# Reading the interface of a minibinder against a MarR family regulator

The target is a MarR family transcriptional regulator.

Target sequence: MSLNTENATSEDGPAGPRRGAPSRALNHTERAVWLGFLSTHLKLLRTLDAELVAAERIPMSSFEVLLTLAESAGGRVRMKDIAASLLISRSGLTRIVDDLERQGLVVREKCPTDARGFDAVLTEAGKKAYRRARKVHLTNLRGEFLDKLSDEQLAGLADIWRTLGFDDRSDAC

Starting minibinder: MGFYQARIMEEVVKYAKKEGKIPELVKALDSEDAFEKHYDFVKEVFPDLNEKEAEVTATLLMMELTVNYKYKQ

Backbone model:
């Protein structure tokens, strides 16, 4: 994550590229790309979370739990599997599920195949909350990101992700 | 993804500001062990984070410091 300001030089113009060691300072274009990526990602994380809280009184992390349940058979997933998929500790997930349970959106049930494990189960109120939050989230994602880009920019960005190794055909979500 | 850890990262930055640690953390971005130093700071503030939580939080912290402290100041 350490970045150096490009040391501007009078290198021999565009026809003579400055191809030094990979550790060379970022040029103006490289810096704009890298810092733009970091800045945009951070801004989206903050803004989408704040907007969902304002509209539906649940944070995005709670919405991700509701989404995981809503997309699973019977609205039921093992607590450990939710934690793994969201990259959250068991204790972090417990706090989120405690709050959702207090709101009546999720309940915990003992796992039938593991006496020490619990499943999180989406309630009918949880399904309704998920559907409202999903609509809000998609609207905000479009307003904050997708609708700001032209169709050409969107296609170009999708192609860039493929170049960097993202395969949208294998991504279930 | 990362929304939970982003909230944790915001609290780490708040603590770092209160304790006057931002300049030290920005300087650490340039060190060979930058990730370890930021990870250790995250664990100092929130010792109960597991390894994956702390790794994601430290990554977000380094991004925040880079964008909003190193290159904005």
């Amino acid at each position: 994550m350490s970045l150096n300001t490009e040391n501007a030089t009078s290198e021999d113009g565009p026809a003579g590229p400055r191809r030094g060691a990979p550790s060379r300072a970022l040029n103006h274009t490289e810096r704009a790309v890298w810092l733009g990526f970091l800045s945009t990602h951070l801004k989206l994380l903050r803004t989408l979370d704040a907007e969902l809280v304002a509209a539906e009184r649940i944070p995005m992390s709670s919405f991700e739990v509701l989404l995981t349940l809503a997309e699973s058979a019977g609205g039921r997933v093992r607590m450990k599997d939710i934690a793994a998929s969201l990259l959250i500790s068991r204790s972090g997930l417990t706090r989120i599920v405690d709050d959702l349970e207090r709101q009546g959106l999720v309940v915990r049930e003992k796992c039938p195949t593991d006496a020490r494990g619990f499943d999180a189960v989406l309630t009918e109120a949880g399904k309704k909350a998920y559907r409202r939050a999903r609509k809000v989230h998609l609207t905000n994602l479009r307003g904050e990101f997708l609708d700001k880009l032209s169709d050409e920019q969107l296609a170009g960005l999708a192609d860039i992700w493929r170049t960097l190794g993202f395969d949208d055909r294998s991504d279930a979500c | 993804m990362g929304f939970y850890q982003a909230r944790i990262m915001e609290e780490v930055v708040k603590y770092a500001k209160k304790e006057g640690k931002i300049p030290e953390l920005v300087k650490a971005l340039d060190s060979e062990d930058a990730f370890e130093k930021h990870y250790d700071f995250v664990k100092e503030v929130f010792p109960d984070l597991n390894e994956k939580e702390a790794e994601v939080t430290a990554t977000l912290l380094m991004m925040e410091l880079t964008v909003n402290y190193k290159y904005k100041q």

All structures and outcomes here came from computation, and none was measured by experiment.

## The edges of the interface and its polar contacts

The first mutant was D30A/T59I/L60V. In the starting binder, Asp30 on helix 2 only grazed target Ser2, while on helix 4 Thr59 brushed target Met1 and Leu60 lay just within reach of target His41, Leu42 and Leu45. In this binder, the three substitutions were predicted to reduce binding, and they were dropped.

Ala30 now grazed target Glu6, Ile59 had no stable contact, and Val60 reached only target Leu42. Binder Glu53 also lost its packing on target Ile88 and its hydrogen bond to the target Ser89 backbone, and binder Met63 left target His41. Helix 4 may have shifted, though no single substitution could be blamed.

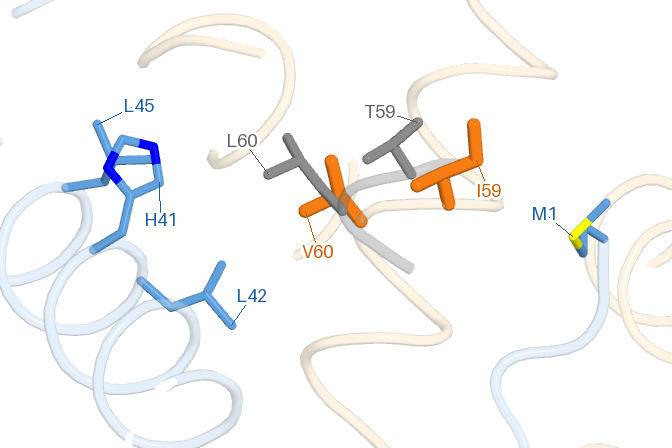
L60V and T59I beside target Met1, His41, Leu42 and Leu45, with old side chains in gray, new ones in orange and target residues in blue. The close-ups each come from a single predicted structure, whose polar contacts are dashed; the text counts only contacts that most of the models share.

E10T/N68S replaced binder Glu10 on helix 1, which formed a salt bridge with target Arg46, and binder Asn68 on helix 4, which skimmed the same arginine. The model said the pair left the interface about as strong as before, so the starting design stayed. Thr10 made only faint contact with the arginine, and Ser68 had no lasting partner. That salt bridge seemed dispensable, perhaps because binder Glu64 also paired with target Arg46.

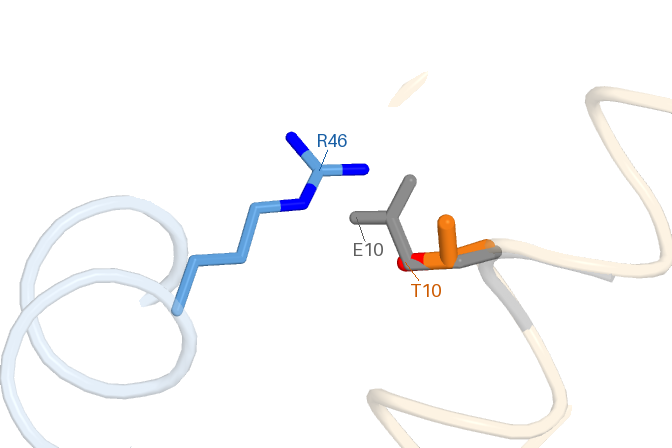
E10T beside target Arg46.

L29M changed a helix 2 residue whose backbone hydrogen-bonded to target Ser2. With L29M, the modelled complex seemed about as tightly bound, and the substitution was not kept. Met29 held no consistent contact, suggesting that this bond to the target's N-terminus contributed little.

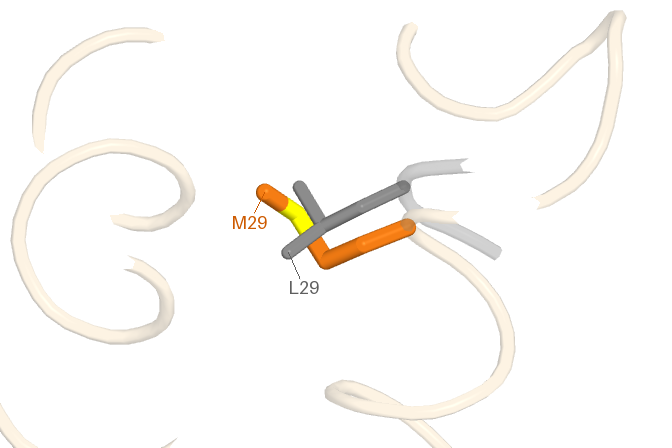
L29M, with no target residue near enough to be drawn.

R7F/E53R/M62A altered three contacts together. Binder Arg7 had formed a salt bridge with target Asp49, and binder Met62 had rested on target Met1. Binder Glu53 had lain against target Ile88 and Ser89, hydrogen-bonding to the serine's side chain and backbone. The prediction for this mutant read as probably a far worse binder, and it was discarded.

It could not be placed reliably on the target, so there were no new contacts to inspect. Removing a salt bridge while reversing the charge of a hydrogen-bond acceptor was a plausible cause, but the three effects could not be separated.

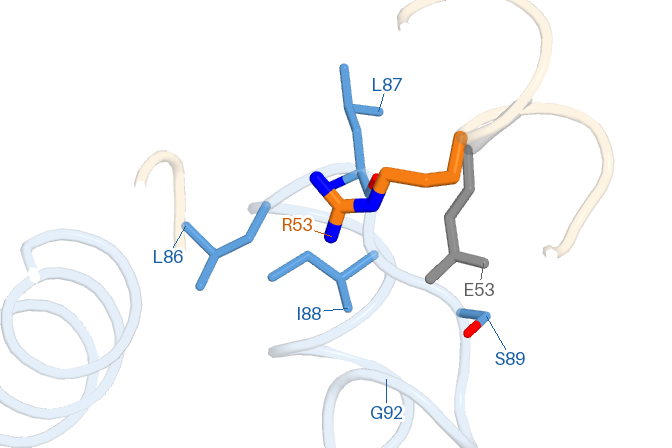
E53R laid onto the earlier design's pose, with target Leu86, Leu87, Ile88, Ser89 and Gly92.

## Helices 1 and 4 against the target's leucines

A6F replaced a small helix 1 residue that touched only target Leu45. In this binder, A6F boosted predicted binding, and the mutant became the best design so far.

Phe6 spread across target Leu42, Leu45 and Arg46. Binder Phe3 gained contact with target Asp49, while binder Met1 lost target Leu87. The ring probably covered hydrophobic surface that a methyl group had left open. An arginine can contribute to such a surface, since its charged tip sits on a hydrocarbon stalk.

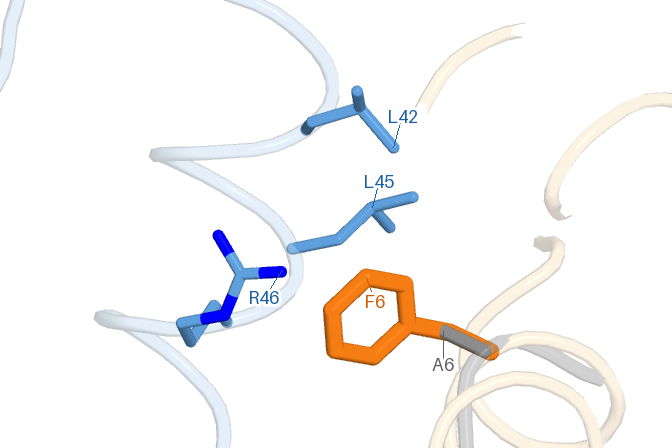
A6F with target Leu42, Leu45 and Arg46.

M63Q, made on the A6F background, changed a helix 4 methionine lying against target Met1, Leu38, His41 and Leu42. According to the model, it left the strength of the interface essentially intact, and it was not carried forward. Gln63 retained only target Leu38, and binder Tyr71 lost a hydrogen bond to target Thr5. The methionine's wider reach was apparently not essential, a reminder that touching a residue does not always stabilize the complex.

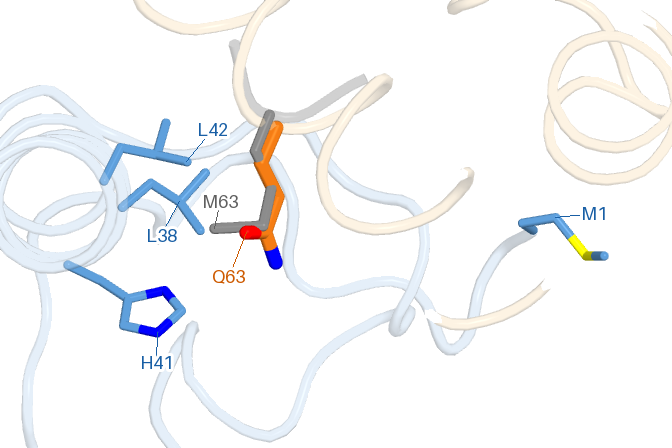
M63Q with target Met1, Leu38, His41 and Leu42.

Next came Q5H/S31T. Binder Gln5 on helix 1 hydrogen-bonded to the backbone of target Leu87, a loop residue, whereas Ser31 sat in a binder loop with no regular target contact. With Q5H/S31T, the computed complex seemed more tightly bound, and both substitutions joined A6F in the best design so far.

His5 preserved the backbone hydrogen bond and also packed against target Leu87, while Thr31 still had no partner. Histidine was the likelier contributor, since it offers a hydrogen-bonding group on a flat ring, but it was not tested alone.

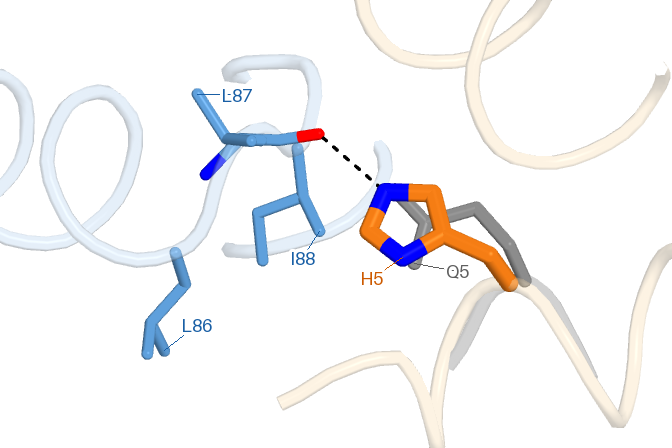
Q5H with target Leu86, Leu87 and Ile88.

F3Y/R7V changed two helix 1 residues. Phe3 nestled among target Leu45, Leu48, Asp49 and Met60, and binder Arg7 formed the salt bridge to that aspartate. The computed verdict was probably a worse binder, and neither substitution was kept.

Tyr3 held on to target Leu45, Asp49 and Met60 but traded Leu48 for Ser61, and binder Val7 made no persistent contact. The added hydroxyl may have displaced the ring, the lost salt bridge may have been costly, or both.

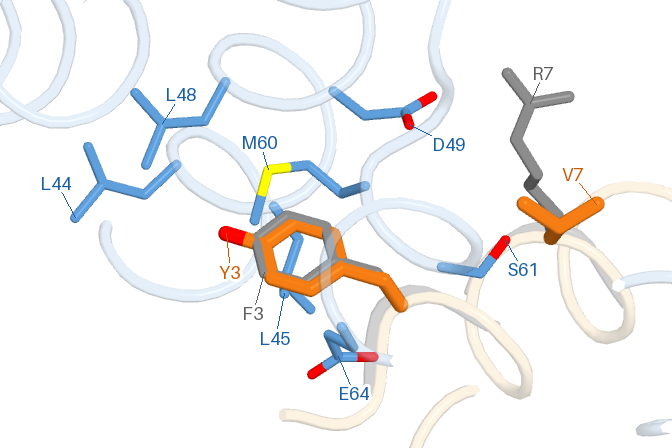
F3Y and R7V with target Leu44, Leu45, Leu48, Asp49, Met60, Ser61 and Glu64.

F6L/V67P involved both helices. Binder Phe6 covered target Leu42, Leu45 and Arg46, and binder Val67 on helix 4 met target Leu38, Ser39 and Leu42. In this binder, the pair was expected to reduce binding severely, and it was rejected.

No trustworthy bound arrangement emerged. Proline was the natural suspect, because it lacks the backbone NH that a helix uses for hydrogen bonding, although losing the ring at position 6 could also have mattered.

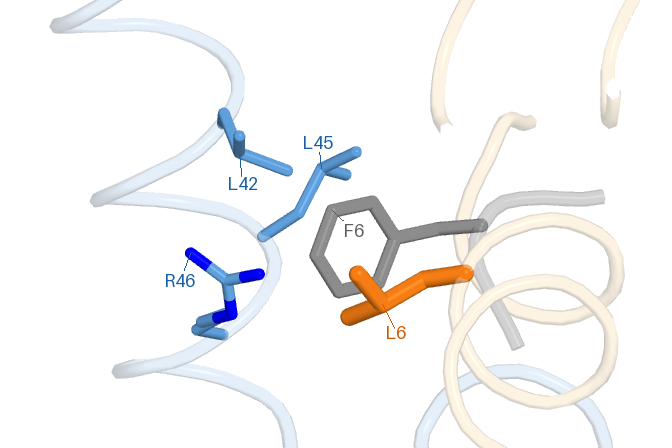
F6L with target Leu42, Leu45 and Arg46.

In D30E/M63H/K70Y, binder Asp30 had been grazing target Ser2 and Leu3, binder Met63 lay on target Leu38, His41 and Leu42, and binder Lys70 had no stable contact at this stage. The model said the combination strengthened the interface, and all three substitutions entered the best design so far.

His63 touched only target Leu38, and neither Glu30 nor Tyr70 engaged the target consistently. The contacts did not explain the gain, and no single substitution could take the credit.

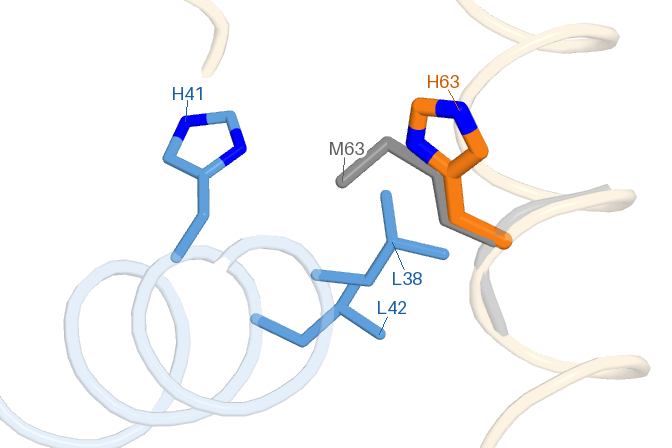
M63H with target Leu38, His41 and Leu42.

## Helix 3, behind the contact surface

V45L enlarged a residue on binder helix 3 that had no sustained contact with the target. With V45L, the predicted complex seemed just about as tightly bound, so valine stayed. The new leucine found no partner either, consistent with a conservative change outside the interface.

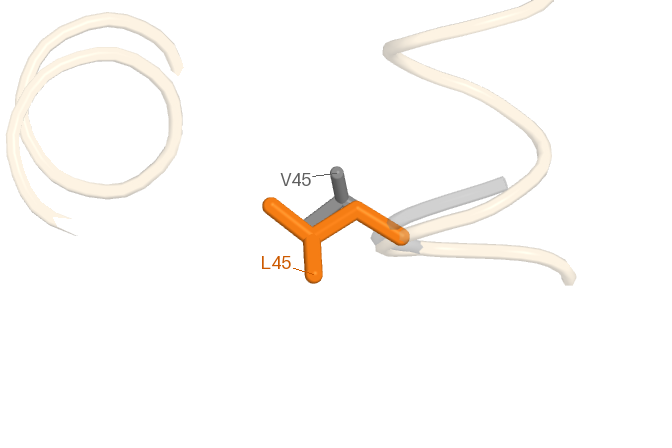
V45L, with no target residue within drawing distance.

## Helix 1 and the surface around target Leu45 and Arg46

F3L/E64Y replaced binder Phe3, seated among target Leu45, Leu48, Asp49 and Met60, and binder Glu64, which formed a salt bridge from helix 4 to target Arg46. The prediction marked it as probably a much worse binder, and it was set aside. The model found no convincing placement, and this mutant alone could not distinguish the loss of the ring from the loss of the charge.

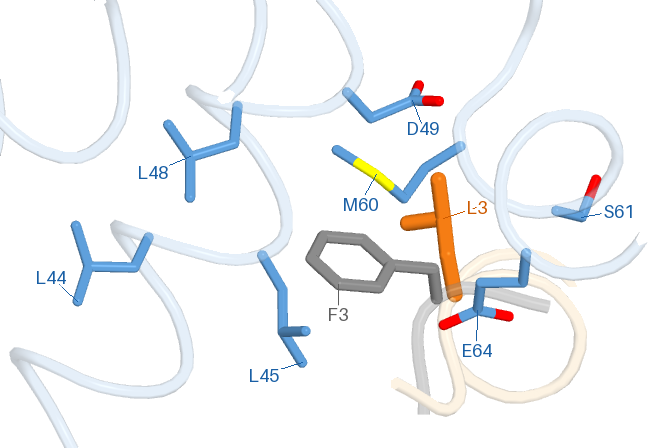
F3L from the double mutant, with target Leu44, Leu45, Leu48, Asp49, Met60, Ser61 and Glu64.

F3L was then made by itself, changing the same phenylalanine while leaving binder Glu64 in place. In this binder, F3L sharply reduced predicted binding, and Phe3 was retained.

Again there was no reliable bound structure. Leucine is hydrophobic too, so the site probably needed the reach and flat shape of the ring. Because F3L was sufficient for a large loss, the preceding mutant said little about E64Y.

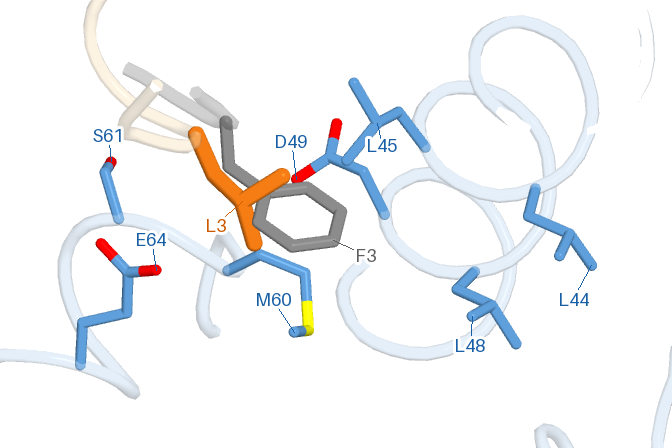
F3L alone, with target Leu44, Leu45, Leu48, Asp49, Met60, Ser61 and Glu64.

F6Y added a hydroxyl to the binder ring that covered target Leu42, Leu45 and Arg46. The model said it left the interface about equally strong, and Phe6 stayed.

Tyr6 covered the same residues. Binder Tyr4 gained contact with target Ser61, binder Phe3 lost target Asp49, and binder Glu64 lost its salt bridge to target Arg46. Position 6 seemed to accept either ring, presumably because the hydroxyl could be accommodated without giving up the packing.

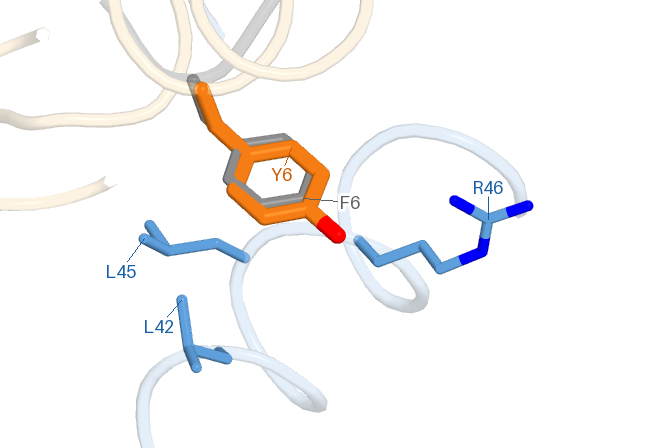
F6Y with target Leu42, Leu45 and Arg46.

E10L put a hydrophobic side chain in place of the binder glutamate that paired with target Arg46. With E10L, the modelled complex seemed about as tightly bound as before, and the substitution was not adopted. Leu10 only brushed the arginine. As with threonine earlier, losing this salt bridge had no clear cost, perhaps because surface ion pairs compete with water and often yield little net benefit.

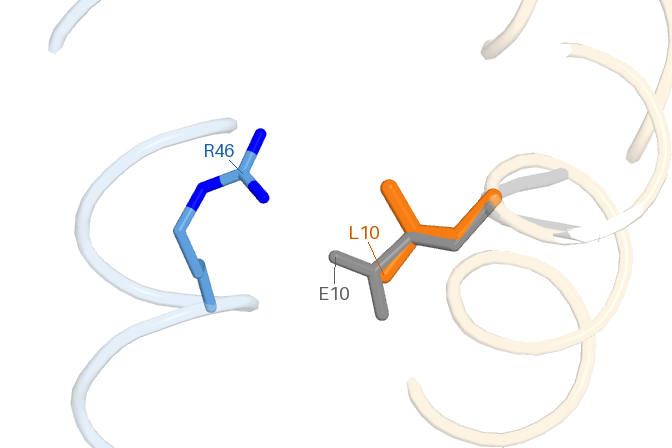
E10L beside target Arg46.

F3I/E10S/V67I changed the binder's Phe3 (against target Leu45, Leu48, Asp49 and Met60), its Glu10 (paired with target Arg46) and its Val67 (against target Leu38, Ser39 and Leu42). The computed assessment was probably a far worse binder, and the best design so far stood.

The mutant had no dependable docked position. F3I was the leading suspect, given that leucine had failed there and position 10 had tolerated other residues, but a contribution from the accompanying substitutions could not be excluded.

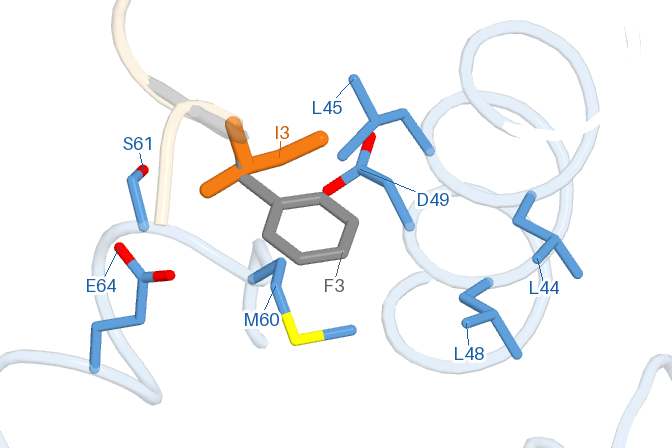
F3I with target Leu44, Leu45, Leu48, Asp49, Met60, Ser61 and Glu64.

F3Y/E53H altered binder Phe3 in that same mostly hydrophobic site, along with binder Glu53, which lay on target Ile88 and Ser89 and hydrogen-bonded to the serine. In this binder, the pair was predicted to reduce binding greatly, and it was not kept.

The model could not settle on a bound arrangement. Tyr3 had still allowed one in F3Y/R7V, which pointed toward E53H, as histidine would struggle to reproduce a carboxylate's hydrogen bonds. That remained an inference, because the backgrounds differed and Glu53 was never changed alone.

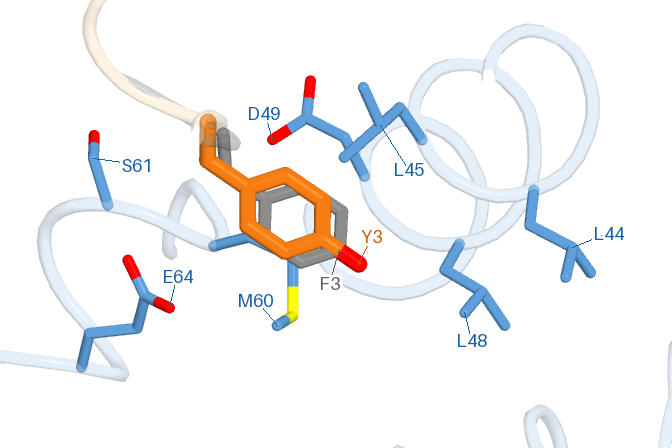
F3Y with target Leu44, Leu45, Leu48, Asp49, Met60, Ser61 and Glu64.

## The interface as a whole

The best design overall carried Q5H/A6F/D30E/S31T/M63H/K70Y. It was predicted to bind far better than the starting design, and its interface was modelled with confidence.

Final sequence: MGFYHFRIMEEVVKYAKKEGKIPELVKALETEDAFEKHYDFVKEVFPDLNEKEAEVTATLLMHELTVNYYYKQ

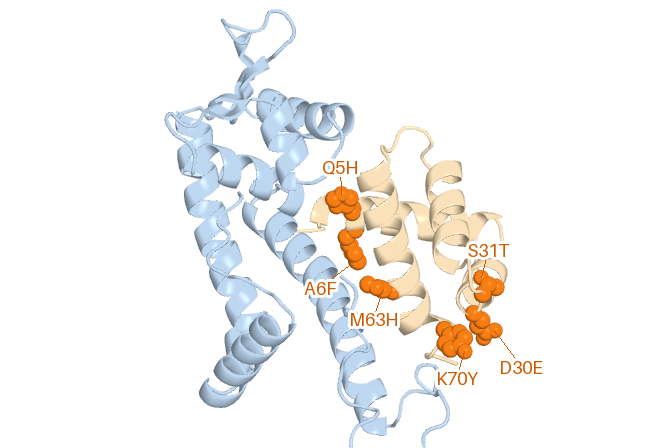
The whole final complex, with the target in pale blue, the binder in pale orange and the side chains that differ from the start as orange spheres.

The predictions favored aromatic rings on binder helix 1 facing the target's leucine-rich helical surface. The clearest evidence was for phenylalanine at position 3, against target Leu45, Leu48, Asp49 and Met60, and for phenylalanine or tyrosine at position 6, over target Leu42, Leu45 and Arg46.

At the target's Leu87 to Ser89 loop, the favored design combined hydrogen bonding with packing through binder His5 and Glu53. It also retained binder Arg7 opposite target Asp49, and a compact hydrophobic Val67 against target Leu38, Ser39 and Leu42. Support for these choices came only from combined substitutions. Binder Tyr4, against target Ile88, Gly92 and Ile96, was never varied. There was more freedom at binder position 10, which accepted threonine or leucine, and at position 63, where methionine, glutamine and histidine were all tolerated.

The predictions argued most firmly against an aliphatic replacement for binder Phe3, and they disfavored leaving position 6 as small as alanine. With less certainty about the individual causes, they also advised against tyrosine at position 3, removing Arg7, replacing Glu53 with arginine or histidine, and putting proline into helix 4.